Client: My nanobody is modelled over a patch of strands, loops and a helix on pyridoxamine 5'-phosphate oxidase from the Terrabacteria group, a surface mixing aromatic, aliphatic and charged side chains.

The target sequence is: MNDPRLQTDRNVWLATVRPNGKPHLIPIWFVWHTEKFYICTEGKSVKIKNLKANPLVSISLEDGNKPVIAEGTATLIERPYPDDVAALFQQKYNWNINNVDTEGSYTVLIEIAPQKWLNWQS

The starting nanobody is: QVQLVESGGGLVQAGGSLRLSCAASGRTFSIYRTGWFRQAPGKEREFVAVVSSEIGSTYYAHSVKGRFTISRDNAKNTVYLQMNSLKPEDTAVYYCAVREGPTNPLSYDYWGQGTQVTVSS

Modelled complex:
């Protein structure tokens, strides 16, 4: 997938599944690198609780008129994070994800490998 | 828009206790994170404690851990900071701040006016 919005869009919508089967959908910052999505987030959060129980995700860029939607599998990574991923967060958001934040809460990097891109061709 | 009003500051002897309140109004359903920060004269503003609206998780600065407790009353849209075993170095203006939504982890969107805490030796 080579849509330029994977580099320039600020947010994705990330869908995860709660242990009870209920969906959870939130907007979040991301980088796209080496055919994967990366998200740095709070270790104590609903999304991380969901992913520990069920790694399956759906992820979408924001514009529903020109949809870019993937289904895939999440892997959770702890520091130190890959240098090339951290550099992209610094470039895109002015955020050094390898520095521990002052609150100490941003402790997980989610790596999402797309397995299927949604497509409506007949 | 979220409006924040702090209360409960004042003068207290070292070893004493105070409870600060942060009452939120306006678009309160969007609050993702509420924190307490403080600024002593001539110093930069520093993190004290934070609570997540999502699951109630809490985080504390090392200097206050074990002495301060942050808590939330959802029904009143109010966040509290219970400060025990106060020290003169806790003297500062204390600010409440909120962040809307889960997207931007680098900043807080709305700030209160601050409440003075003075701990005498």

Consultant: None of these binders has been made or assayed, so structures and outcomes alike are predictions. Numbering runs sequentially along each chain, without an antibody scheme, and residues are the nanobody's unless I assign them to the target. Each round is compared with the parent, the best design so far.

Client: Is V50H/L106I predicted to make the binder stickier?

Consultant: No, it is expected to be less sticky. In CDR2, His50 keeps valine's contact with target Glu103 and adds a hydrogen bond. In CDR3, Ile106 lies against target Trp29 and Trp95, as leucine does. These contacts don't explain the decline.

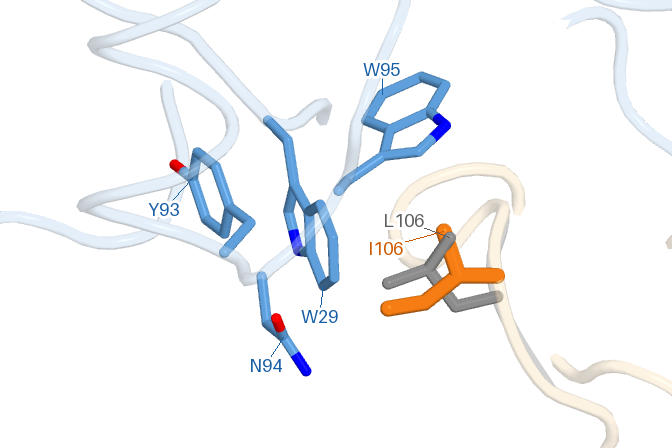
L106I is shown with the old side chain gray, the new one orange, and target residues, including Trp29 and Trp95, blue. The close-ups each come from a single predicted structure, whose polar contacts are dashed; a bond that most other predictions lack is treated as absent in the text.

Client: Explain briefly how V50I/T103H changes binding.

Consultant: It erodes predicted binding. Ile50 still touches target Glu103. In CDR3, His103 keeps threonine's contact with target Pro27, reaches target Asn11 and Ile28, and forms a backbone hydrogen bond with target Trp29. The pair loses despite added contacts, and neither mutation can be singled out.

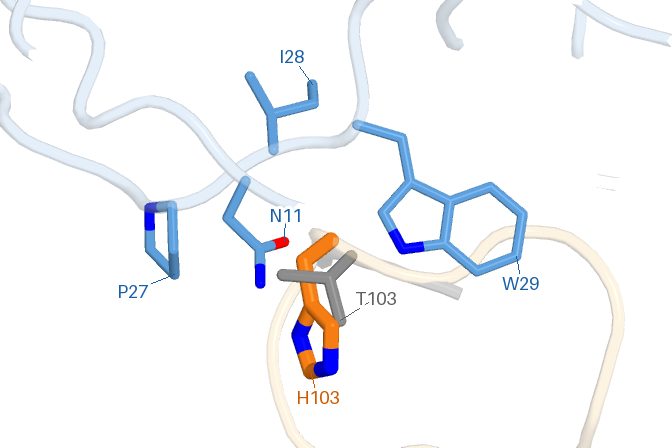
T103H is shown with target Asn11, Pro27, Ile28 and Trp29.

Client: Going by predicted binding, is E54I/P102D worth synthesizing?

Consultant: No, it is predicted to bind far worse. In the parent, CDR2's Glu54 hydrogen-bonds to the backbone of target Val46, and CDR3's Pro102 rests on target Pro27. The variant cannot be placed reliably, so its contacts are unknown.

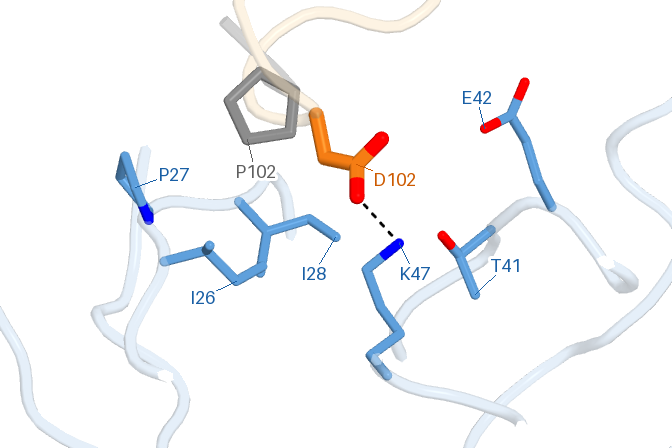
P102D is shown with target residues including Pro27, Glu42 and Lys47.

Client: I only have budget for improvements. Does R99G qualify?

Consultant: It doesn't; predicted binding falls sharply. Arg99 in CDR3 hydrogen-bonds to target Tyr106, while the glycine variant has no dependable bound arrangement. Glycine removes the side chain and may also loosen the loop.

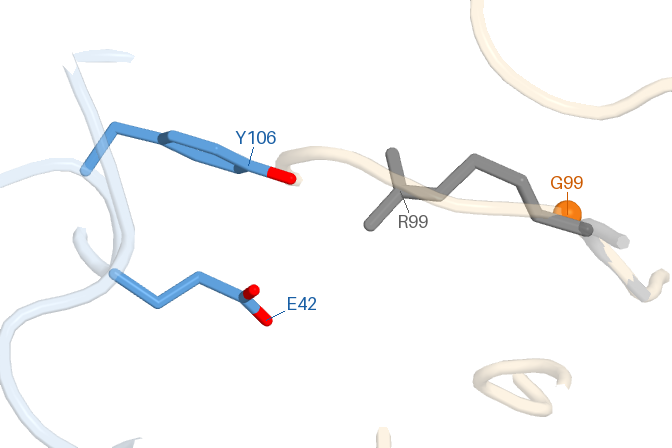
R99G is laid onto the parent's pose, beside target Glu42 and Tyr106.

Client: Is L106N expected to make the binder stickier?

Consultant: No, it is modelled as less sticky. Asn106 touches target Asp101 instead of target Trp29 and Trp95. Arg99 gains a salt bridge to target Glu42, but that apparently cannot replace leucine's hydrophobic contact with the tryptophans.

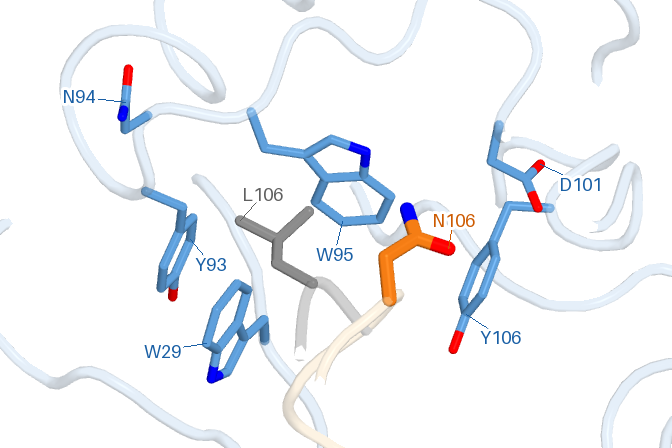
L106N is shown with target residues including Trp29, Trp95 and Asp101.

Client: How does Y32K change binding?

Consultant: It severely erodes modelled binding. Tyr32 in CDR1 touches and hydrogen-bonds to target Glu42. Lysine finds no lasting partner, despite its complementary charge, and Tyr59 loses target Gly104. The contacts alone don't account for so large a drop.

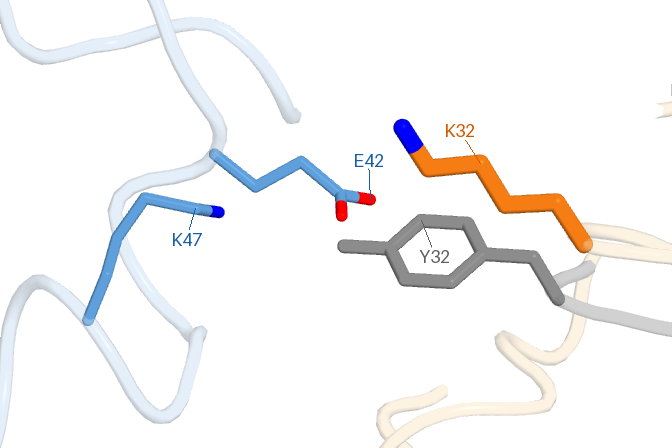
Y32K is shown with target Glu42 and Lys47.

Client: Is E54Y/Y59N worth making?

Consultant: No, it is predicted to bind worse. Tyr54 still touches target Val46 but lacks glutamate's hydrogen bond. Also in CDR2, Asn59 trades tyrosine's packing against target Lys44, Gly104 and Ser105 for a hydrogen bond to the backbone of target Glu103, which Val50 stops touching. Either mutation could be responsible.

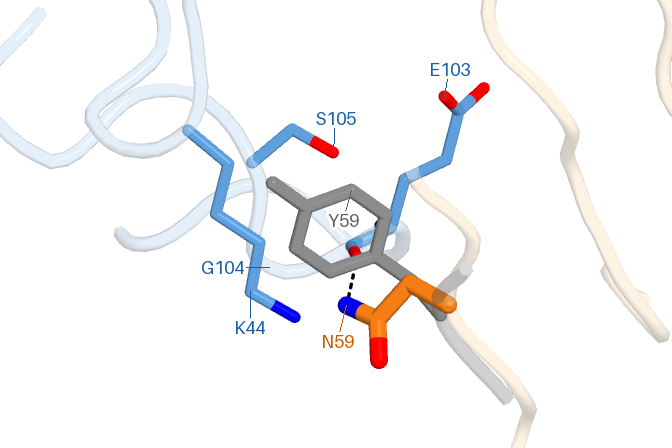
Y59N is shown with target Lys44, Glu103, Gly104 and Ser105.

Client: Does T103I qualify for my budget?

Consultant: It doesn't; expected binding goes down. Isoleucine keeps threonine's contact with target Pro27 and adds target Asn11 and Trp29, which leaves the loss unexplained.

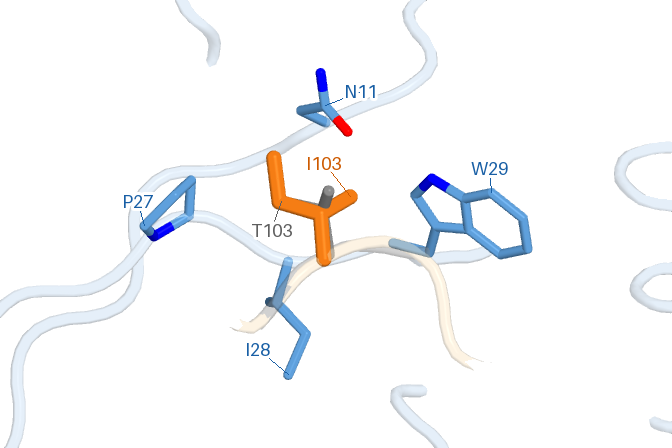
T103I is shown with target Asn11, Pro27, Ile28 and Trp29.

Client: Is Y108N predicted to be stickier?

Consultant: No, it is expected to be less sticky. Tyr108 in CDR3 lies against target Glu103 and hydrogen-bonds to it. Asparagine makes no stable contact, probably because it is too short, and Val50 loses that glutamate too.

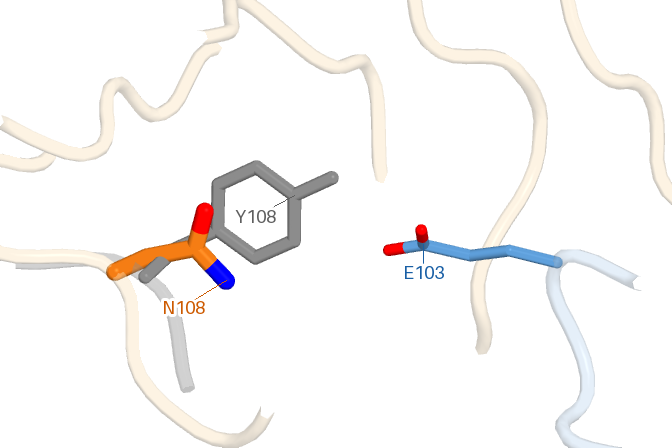
Y108N is shown with target Glu103.

Client: What does Y32N/P105A do to binding?

Consultant: It boosts predicted binding, and this variant becomes the parent. Asn32 gives up tyrosine's hold on target Glu42. In CDR3, Pro105 packs against target Trp29, Trp95 and Tyr106; alanine keeps the first contact and hydrogen-bonds to target Tyr106 through its backbone.

Elsewhere, Glu54 gains a hydrogen bond to target His24 and Tyr59 one to target Glu42, while Pro102 and Thr103 stop packing against target Pro27. Replacing proline frees a backbone NH and may let the loop resettle, but neither mutation is isolated, so credit belongs to the pair.

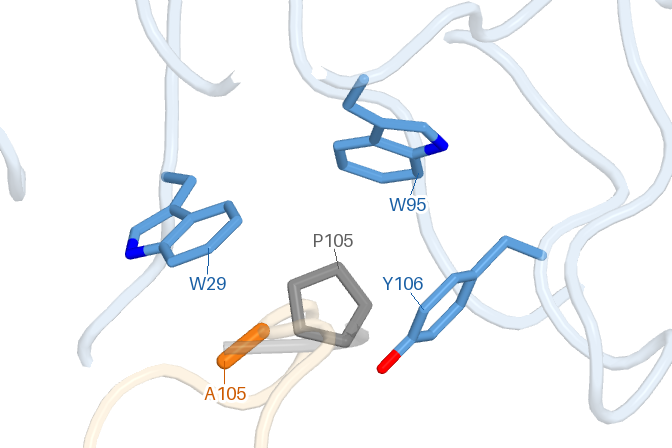
P105A is shown with target Trp29, Trp95 and Tyr106.

Client: Is R33H worth synthesizing on this parent?

Consultant: No, it is expected to bind far worse. Arg33 in CDR1 forms salt bridges with target Glu42 and Glu103, hydrogen-bonds to target Ser105 and touches target Tyr106. Histidine manages only a hydrogen bond to target Glu42. Shorter and mostly neutral, it presumably cannot span the acidic pair.

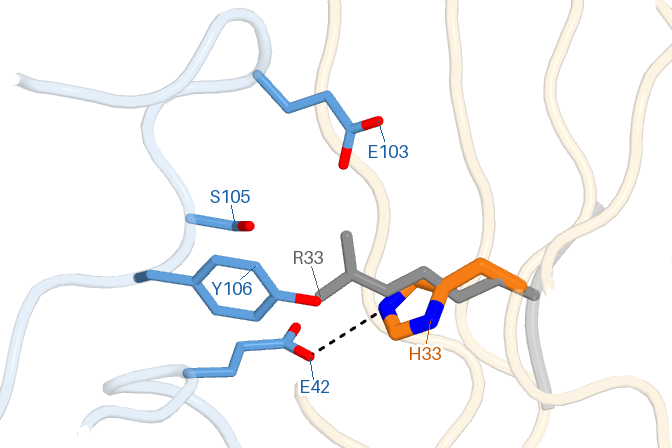
R33H is shown with target Glu42, Glu103, Ser105 and Tyr106.

Client: Does N104H earn a place in the budget?

Consultant: It doesn't; computed binding drops steeply. In this parent, CDR3's Asn104 nestles among target Ile28, Trp29, Thr41, Trp95 and Tyr106, hydrogen-bonding to the backbone of target Trp29 and Cys40. Histidine merely grazes target Trp29, and Glu54 loses its bond to target His24. The ring seems too bulky for that niche.

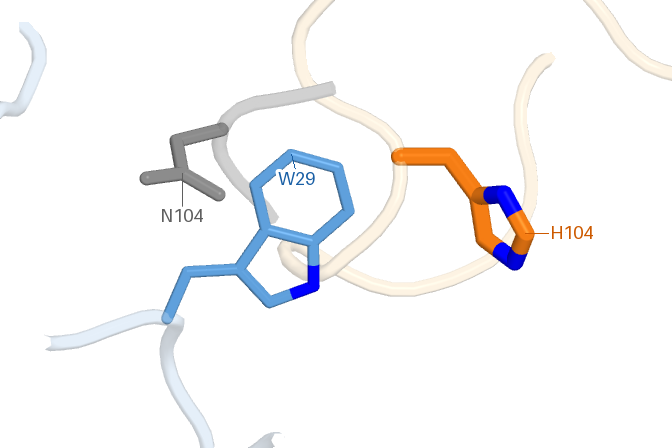
N104H is shown beside target Trp29, with the parent laid onto the new pose.

Client: Is E54I alone expected to make it stickier?

Consultant: No, it is predicted to be less sticky. Glutamate hydrogen-bonds to target His24 and the backbone of target Val46, whereas isoleucine only brushes them. Ile55 gains contact with target Ser45, but the lost polar bonds probably matter more.

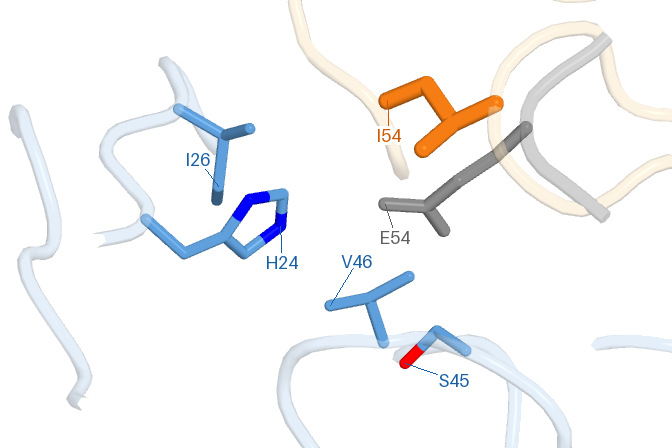
E54I is shown with target His24, Ile26, Ser45 and Val46.

Client: How does T103I change binding on the current parent?

Consultant: It leaves predicted binding about as is, so the parent stays. Isoleucine retains the contact with target Ile26 and the backbone hydrogen bond with target Pro27. It adds target Ile28 and Lys47, while Leu106 loses target Trp29. The contrast with its earlier round suggests that a mutation's effect depends on how the surrounding loop sits.

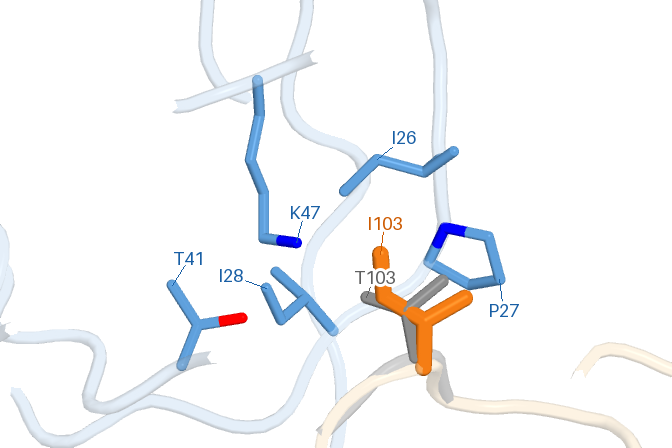
T103I is shown with target residues including Ile26, Pro27, Ile28 and Lys47.

Client: Is I55L worth making?

Consultant: Yes, likely worth it: predicted binding improves, and it becomes the parent. In CDR2, Ile55 touches target Lys44, whereas leucine lies against target Ser45, Val46 and Lys49. Ser52 gains a hydrogen bond to target Glu42, and Ser57 one to the backbone of target Lys44. Moving the side chain's branch outward may seat the whole loop better.

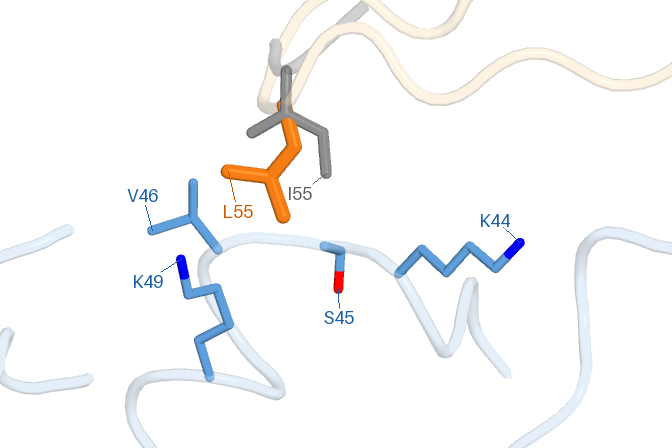
I55L is shown with target Lys44, Ser45, Val46 and Lys49.

Client: Does E54L qualify for funding?

Consultant: It doesn't; modelled binding goes down. Glu54 now has a salt bridge to target Lys47 besides its bonds to target His24 and Val46. Leucine only skims the latter two, and Ser52 loses its bond to target Glu42. This spot appears to suit a carboxylate better than a hydrophobic group.

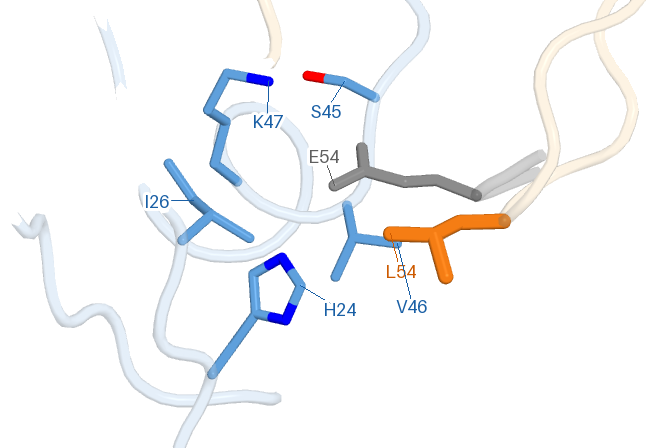
E54L is shown with target residues including His24, Val46 and Lys47.

Client: Which design comes out best overall?

Consultant: The one carrying Y32N/I55L/P105A. It is predicted to bind far better than the start, with a confidently modelled interface.

Its sequence is: QVQLVESGGGLVQAGGSLRLSCAASGRTFSINRTGWFRQAPGKEREFVAVVSSELGSTYYAHSVKGRFTISRDNAKNTVYLQMNSLKPEDTAVYYCAVREGPTNALSYDYWGQGTQVTVSS

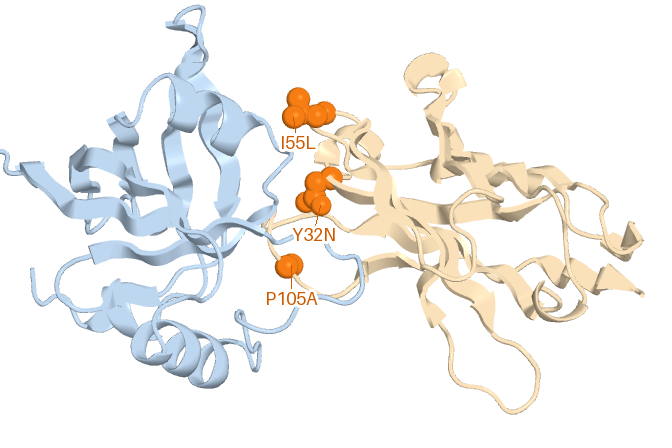
The final complex shows the target pale blue, the binder pale orange, and the side chains changed by Y32N/I55L/P105A as orange spheres.

Client: So what does this target want from a binder?

Consultant: The predictions favor a long, positive Arg33 bridging target Glu42 and Glu103. Ser52 and Tyr59 hydrogen-bond to the first glutamate, while Tyr108, Val50 and framework Phe47 surround the second. Near the target helix, they favor acidic Glu54 for polar bonds and Leu55 for packing.

In CDR3, they favor Arg99 reaching target Tyr106, compact Asn104 bonding to the target backbone, and hydrophobic Leu106 against target Trp29 and Trp95. Ala105 is favored together with Asn32.

The largest predicted losses come from Y32K, R33H, R99G, N104H and the E54I/P102D pair. The predictions also discourage hydrophobic residues at binder position 54 and asparagine at 106 or 108. Extra contacts alone are a poor guide: larger side chains at binder position 103 touch more of the target, yet none of those variants improves predicted binding.